# Substitutions in a minibinder against agmatinase

Target, agmatinase: MAADGPVGLIHIDAHTDTWDEFQGSKFHHGGPFRLACEEGLIDPKRTVQIGIRGAQNTTQGWDYSAASGMRVMFMEEVDALGIEATIAEARRVVGNGPVYLSFDIDSIDPAFAPGTGTPEVGGLTSLQALQLVRGFRGLPLIGADVVEVSPPFDPSGNTALLGATIMYELLCLIAEQVGSEEG

Starting binder: HIRITRITESYDEERNITTIIIDLTRKIRIILMEEIEEDGTINLFVFNSRDGKPPLSPPKHSPEIYDF

Modelled complex:
Amino acid sequence: MAADGPVGLIHIDAHTDTWDEFQGSKFHHGGPFRLACEEGLIDPKRTVQIGIRGAQNTTQGWDYSAASGMRVMFMEEVDALGIEATIAEARRVVGNGPVYLSFDIDSIDPAFAPGTGTPEVGGLTSLQALQLVRGFRGLPLIGADVVEVSPPFDPSGNTALLGATIMYELLCLIAEQVGSEEG
Amino acid sequence: HIRITRITESYDEERNITTIIIDLTRKIRIILMEEIEEDGTINLFVFNSRDGKPPLSPPKHSPEIYDF
Repeated sequence: MAADGPVGLIHIDAHTDTWDEFQGSKFHHGGPFRLACEEGLIDPKRTVQIGIRGAQNTTQGWDYSAASGMRVMFMEEVDALGIEATIAEARRVVGNGPVYLSFDIDSIDPAFAPGTGTPEVGGLTSLQALQLVRGFRGLPLIGADVVEVSPPFDPSGNTALLGATIMYELLCLIAEQVGSEEG
Repeated sequence: HIRITRITESYDEERNITTIIIDLTRKIRIILMEEIEEDGTINLFVFNSRDGKPPLSPPKHSPEIYDF
């Protein structure tokens, strides 16, 4: 997978997951990301977290992410910059080396994606989420995920549709990357 | 050009993980995984793998194979 050293990370999430989740419930659904961090497979200096918000994210957790060298983009900053500038900053941080992208569905506002166990209001619209993912076209993605999709919390099916749609976009990015590497 | 040559589908009952391996020309491989947790939470993964080794444990059961 990442045989040649640590990889960059684009982490789209309402929560930092690096400090408050070491003991807890995020291990099984954030497993590859967390294991990679603990084993030195993720380069914190090439890591950007996008969409961080909510009262559950204490200043202490955010300070620890920044202290490890991660770029934390709170949802307020994402809104102030706009999606295009957010994409540009994320690309600057992760550089052109191998990158993994982790998309937690709770990065999307519960008005669009209520089907998660950890909703935080004031998030991305569905269109912003698509724009953001598409903005990473051309990065050397080694993998991606869409996590925390909980259809029982959204009987409408909209969250499941969003999760599937984001995964489709990520698959397209990976497939295009594979085609570029062949040539 | 790149085209799909084989799709393999397998299921790991212990972990409730479905794995789909898409083999392309030139030994290029895309691996998709769906994990469904006990509470119904769904996690989806996609990997670019030239070595054919997924980051998770391989499934224990015989895979379904679809040649193209």

All structures and effects on binding described here are computed, not measured.

1. I42V/F45M/F47M reduces predicted binding relative to the starting design, which remains the current lead. All three sites lie on binder strand 4, which pairs with the target backbone. Binder Val42 keeps the backbone hydrogen bond to target Val149 and the contact with Pro151, and Met45 still lies against target Asp145. Met47, however, leaves target Tyr100 for Met1. Replacing rigid rings with flexible chains may loosen the fit, but no single substitution can be blamed.

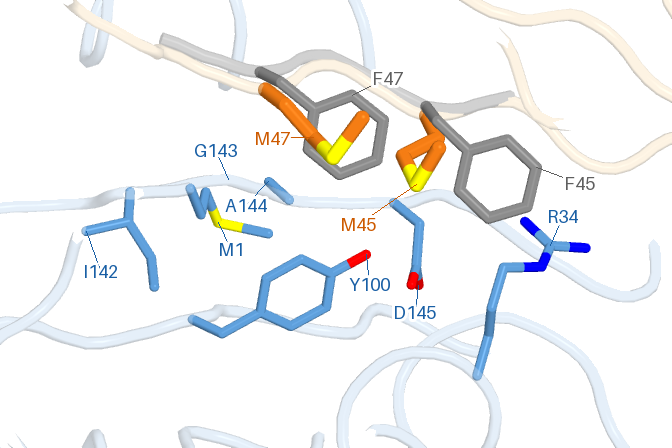
F45M/F47M, with old side chains in gray, new ones in orange, and target residues including Met1, Tyr100 and Asp145 in blue. Dashes in these pictures mark polar contacts in a single prediction; a bond that most other predictions lack is treated as absent in the text.

2. With L44M, predicted binding is essentially unchanged, and Leu44 stays. Either binder residue forms a backbone hydrogen bond with target Val146 and rests against Met167. The longer methionine adds packing with target Val146 and Gly163, and binder Arg50 gains a salt bridge to target Glu182, but these additions bring no clear benefit.

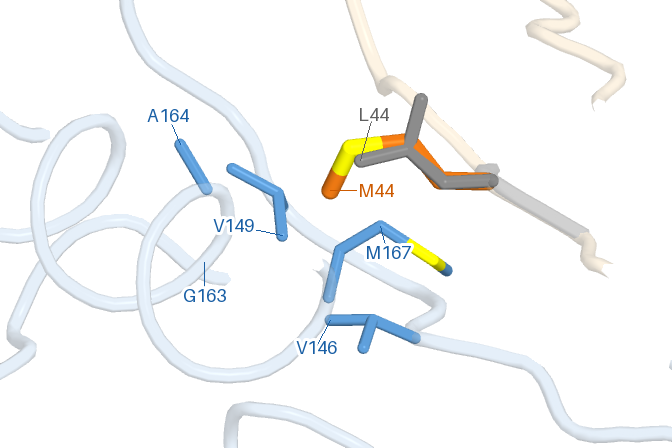
L44M beside target Val146, Gly163 and Met167.

3. I28M/E35Q/I42V has a neutral predicted effect and is not carried forward. Binder Met28 meets target Val178 as isoleucine did, and Val42 preserves the contacts with target Val149 and Pro151. Gln35 gives up only a glancing contact with target His28. The main interactions survive, which is consistent with the outcome.

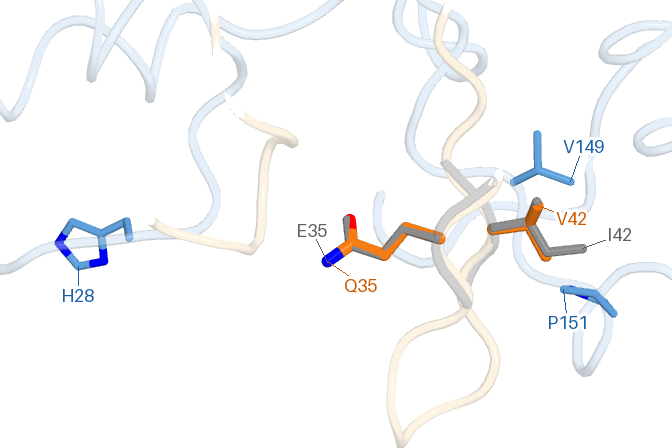
I42V and E35Q with target His28, Val149 and Pro151.

4. I2V leaves predicted binding about the same, so the current lead stands. This binder loop residue lies against target Glu182 before and after, suggesting that the extra methyl group of isoleucine contributes little.

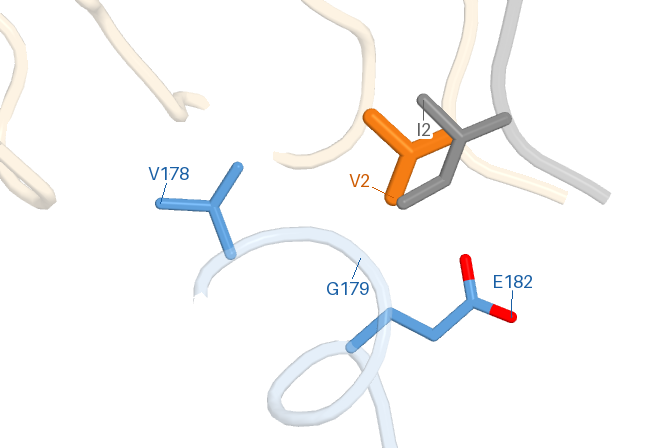
I2V near target Val178 and Glu182.

5. The modelled interface deteriorates with E37L/F47Y, and the mutant is dropped. Binder Leu37 settles against target His29, which glutamate only grazed, while the ring at binder position 47 moves from target Tyr100 to Pro32. The added hydroxyl may suit this site poorly, although its effect cannot be separated from removal of the charge at position 37.

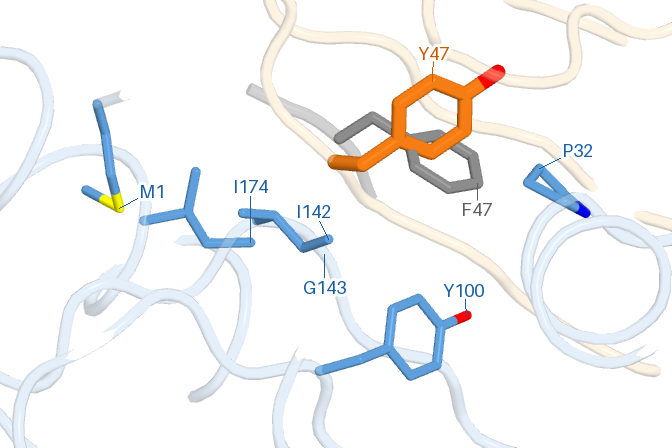
F47Y with target Pro32, Tyr100 and Ile142.

6. E35Q/F45G/F47M is predicted to diminish binding and is discarded. Binder Gly45 has no side chain to lay against target Asp145, Met47 meets target Ala36 instead of Tyr100, and Gln35 remains peripheral. The binder shifts, and its Val46 exchanges target Met167 for Leu171. Glycine generally destabilizes β-strands and may weaken this one, though it is not tested alone.

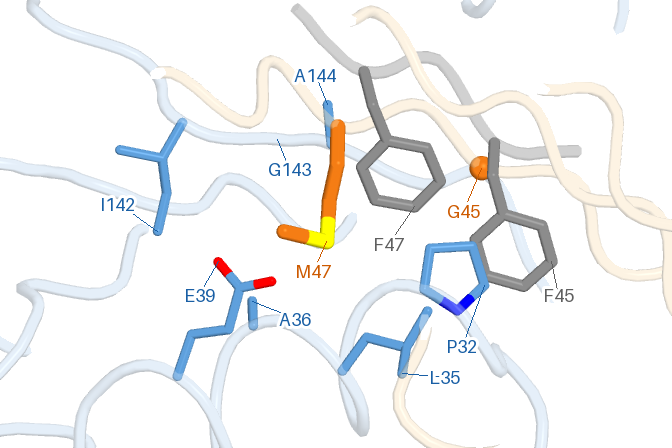
F45G/F47M with target Ala36, Gly143 and Ala144.

7. P58L improves predicted binding, and this mutant becomes the current lead. Pro58, in a binder loop, had no persistent contact with the target, whereas leucine nestles against target Ile42 and Tyr100. The binder repositions, and its Leu56 now reaches target Ile142. A projecting hydrophobic side chain probably gives the loop its own anchor alongside the paired strand, and release of the proline's backbone constraint may also help.

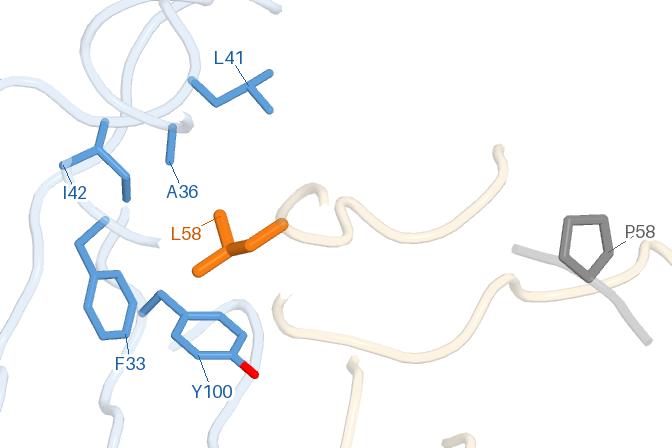
P58L with target Leu41, Ile42 and Tyr100, the old binder superimposed on the new pose.

8. N48L/P59G brings a predicted gain, and both substitutions are kept. Binder Leu48 retains the backbone hydrogen bond to target Ile142 and the packing with Ile142 and Ile174, and extends to Val178. Gly59 loses the proline's contact with target Leu41, which binder Leu58 takes up. On strand 3, binder Ile30 and Leu32 now meet target Ile174 and Leu171, respectively. Leucine plausibly suits this nonpolar helix face better than a polar amide does, but a more flexible loop could contribute as well.

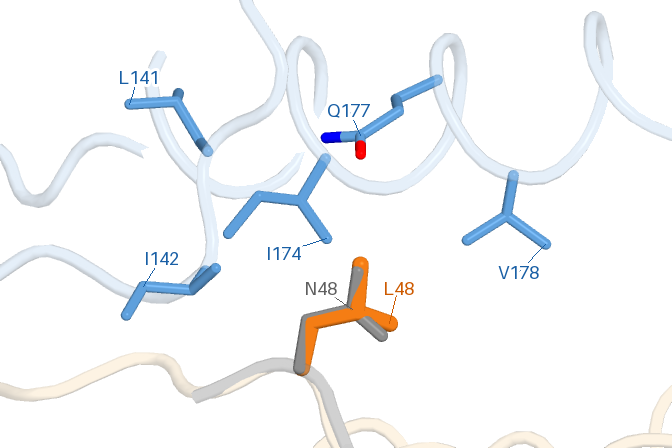
N48L beside target Ile142, Ile174 and Val178.

9. Repeated on the current lead, I2V again makes no appreciable difference to predicted binding and is not adopted. Binder Val2 keeps the contact with target Val178 but loses both the packing and the backbone hydrogen bond that isoleucine made with Glu182. Those interactions near the end of the target chain appear dispensable.

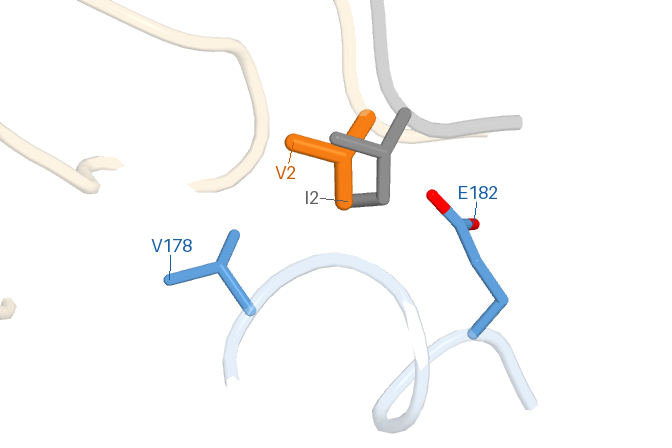
I2V with target Val178 and Glu182.

10. With I2V/G59S/S62G, the modelled interface improves, and all three substitutions enter the current lead. Binder Val2 again keeps target Val178 and releases Glu182. Ser59 skims the same patch as glycine, plus target Pro32 and Val147, and Gly62 brushes Pro32 where serine had no lasting contact. Elsewhere, binder Leu58 gains a backbone hydrogen bond to target Tyr100, and binder Pro63 meets target Leu41. Against this, binder Phe47, Leu48 and Lys60 lose packing with target Tyr100, Ile142 and Pro32, respectively, and binder Glu37 approaches the similarly charged target Glu148. Since I2V alone is neutral, the benefit probably comes from one or both of the other substitutions reseating the loop.

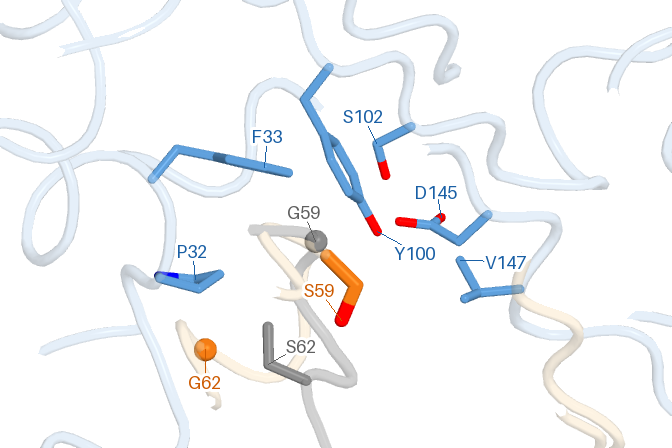
G59S/S62G with target Pro32, Phe33, Tyr100 and Val147.

11. Predicted binding is effectively unchanged by V46L, and Val46 is retained. The backbone hydrogen bond to target Ala144 persists, as do the contacts with Met167 and Ile174. Leucine trades packing against target Ala144 for Leu170 and Leu171, while binder Leu32 loses Leu171 and binder His61 loses target Val147. The larger side chain seems to redistribute contacts without improving the overall fit.

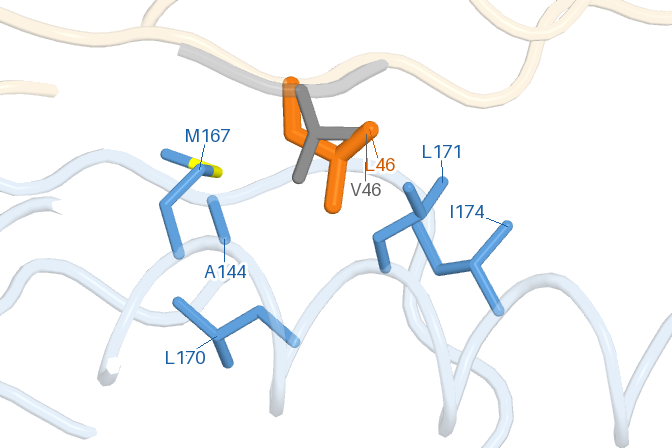
V46L among target Ala144, Met167, Leu170, Leu171 and Ile174.

12. F45H is predicted neither to boost nor to diminish binding, so Phe45 stays. Histidine lies against target Asp145 just as phenylalanine does. This binder position evidently tolerates a smaller, more polar ring, although no salt bridge to the aspartate appears.

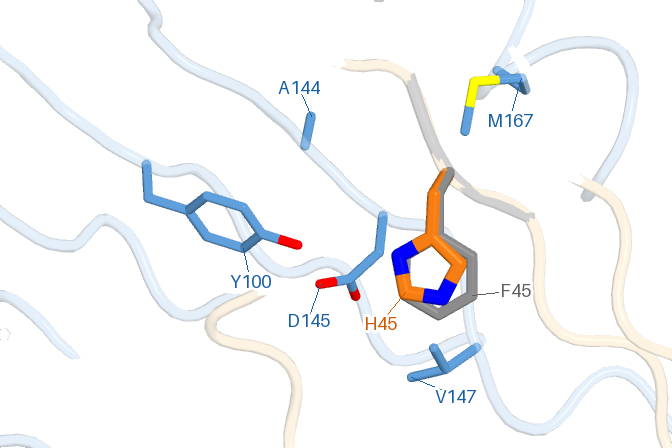
F45H near target Tyr100, Asp145 and Val147.

13. For T41H/V46L/F47Y, the predicted effect is negative, and the current lead holds. Binder His41 adds target Ser150 to its contact with Glu148, Leu46 again reaches target Leu170 and Leu171, and Tyr47 sits closer against target Tyr100 than phenylalanine did. However, binder Leu58 loses its backbone hydrogen bond to Tyr100, and binder Leu32 loses Leu171. V46L alone is neutral, which points to the other substitutions or to the combination. One possibility is that Tyr47 disturbs the seating of the neighboring loop.

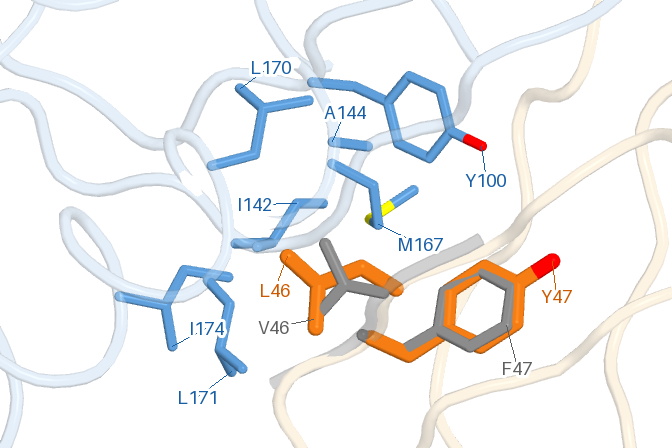
V46L/F47Y with target Tyr100, Leu170 and Leu171.

14. L44N/L48W/H61F produces a predicted loss and is not kept. Binder Asn44 maintains the backbone pairing with target Val146 but places a polar amide against Met167. Trp48 adds a hydrogen bond to the backbone of target Leu141 and spreads onto Ile142, Gln177 and Glu181. Phe61 abandons the histidine's hydrogen bond to target Glu148 and contact with Val147 for Phe33, Ala36, Ile42 and Tyr100. The binder shifts, and its Val2, Ile30 and Leu32 lose their hold on the target helix. These losses may outweigh the new contacts, but the individual effects are unresolved.

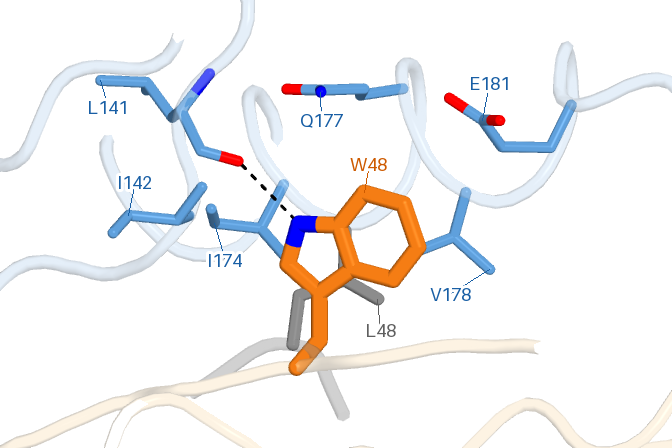
L48W with target Leu141, Ile174, Gln177, Val178 and Glu181.

15. I30F reduces predicted binding, and Ile30 remains. On binder strand 3, phenylalanine keeps the contact with target Ile174 and adds Ala175 and Val178, while binder Pro63 gains target Ala36. The contacts do not explain the loss. A compact, β-branched side chain may simply fit between strand and helix with less strain.

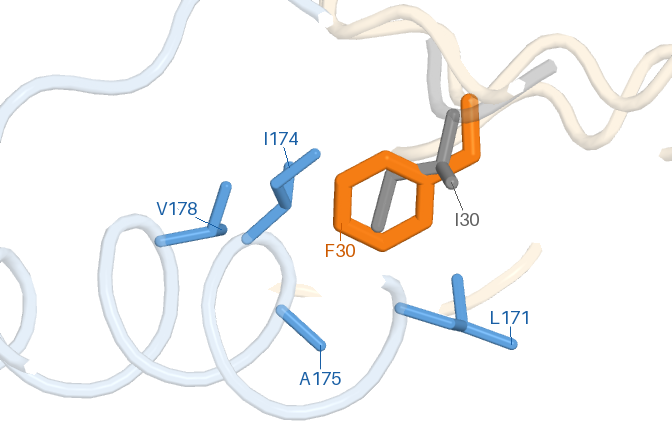
I30F beside target Ile174, Ala175 and Val178.

16. T41Q gives no clear predicted gain or loss and is set aside. Binder Gln41 lies against target Glu148, as threonine did, and adds a hydrogen bond to it. Binder Arg50 gains a salt bridge to target Glu182, and binder Glu37 no longer sits close to Glu148. The cost of desolvating and ordering polar side chains may offset these apparently favorable changes.

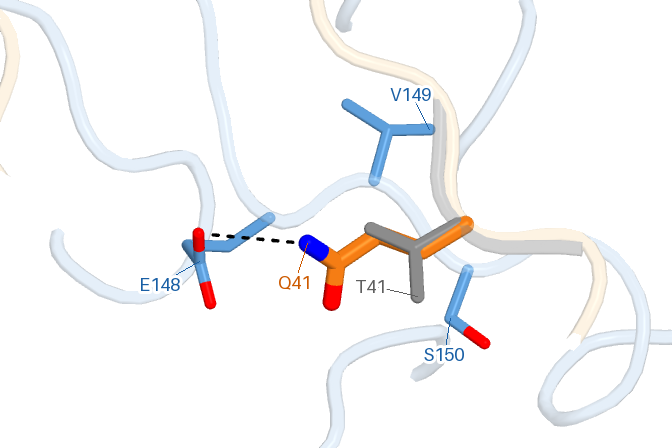
T41Q with target Glu148, Val149 and Ser150.

17. After D39T, predicted binding stays level, and Asp39 is retained. Both residues make only marginal contact with target Pro152, so the charge at this binder loop position appears to matter little.

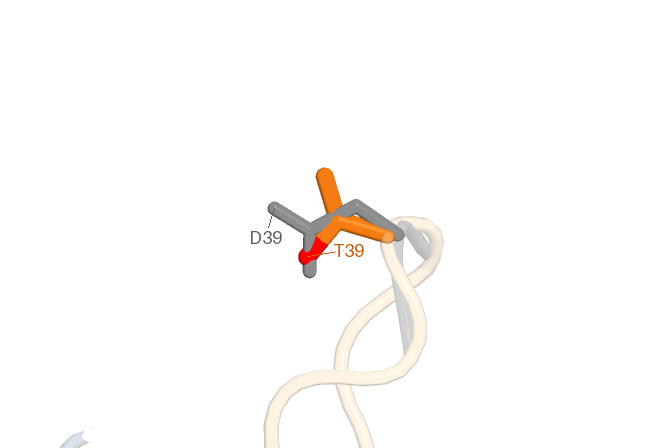
D39T, with no target residue near enough to be drawn.

The best design overall is mutant 10, which carries I2V/N48L/P58L/P59S/S62G relative to the start. Its predicted binding is greatly improved over the starting design, and its interface is modelled with confidence.

Final binder: HVRITRITESYDEERNITTIIIDLTRKIRIILMEEIEEDGTINLFVFLSRDGKPPLSLSKHGPEIYDF

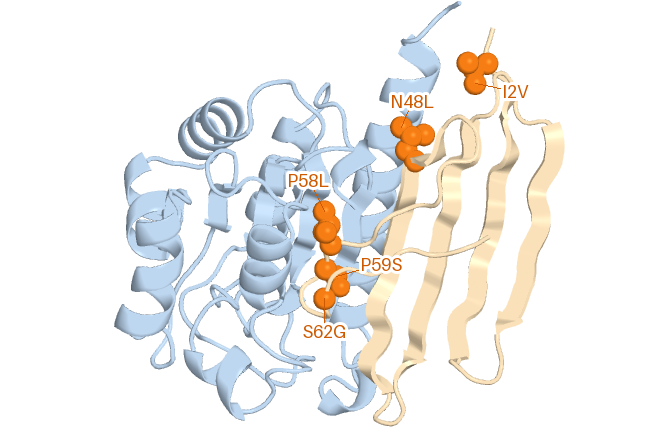
The final complex, with the target in pale blue, the binder in pale orange and side chains that differ from the start as orange spheres.

The predictions favor a binder that pairs a strand with the target backbone, joining binder positions 42, 44, 46 and 48 to target Val149, Val146, Ala144 and Ile142. Moderately sized hydrophobic side chains suit these positions: isoleucine or valine at 42, leucine or methionine at 44, valine or leucine at 46, and leucine at 48. Together with binder Val2, Ile28, Ile30 and Leu32, the last three cover the target helix face formed by Met167, Leu171, Ile174 and Val178. Binder position 45 accepts phenylalanine or histidine. Phenylalanine is the safest choice at 47, since every mutant replacing it fares worse, although each also carries other substitutions.

The predictions also favor a second anchor in the following loop, with binder Leu58 against target Leu41, Ile42 and Tyr100, and small residues at 59 and 62. Polar binder residues complete the modelled interface: Lys60 pairs with target Asp13, Asp17 and Asp104, Lys53 with Asp4, Arg50 with Glu181, and His61 with Glu148.

Phenylalanine at binder position 30 is disfavored. Glycine at 45, asparagine at 44, tryptophan at 48 and phenylalanine at 61 also merit caution, though the evidence comes only from combined substitutions. Overall, predicted binding benefits more from engaging an unused hydrophobic patch than from adding bulk or hydrogen bonds where the binder already fits.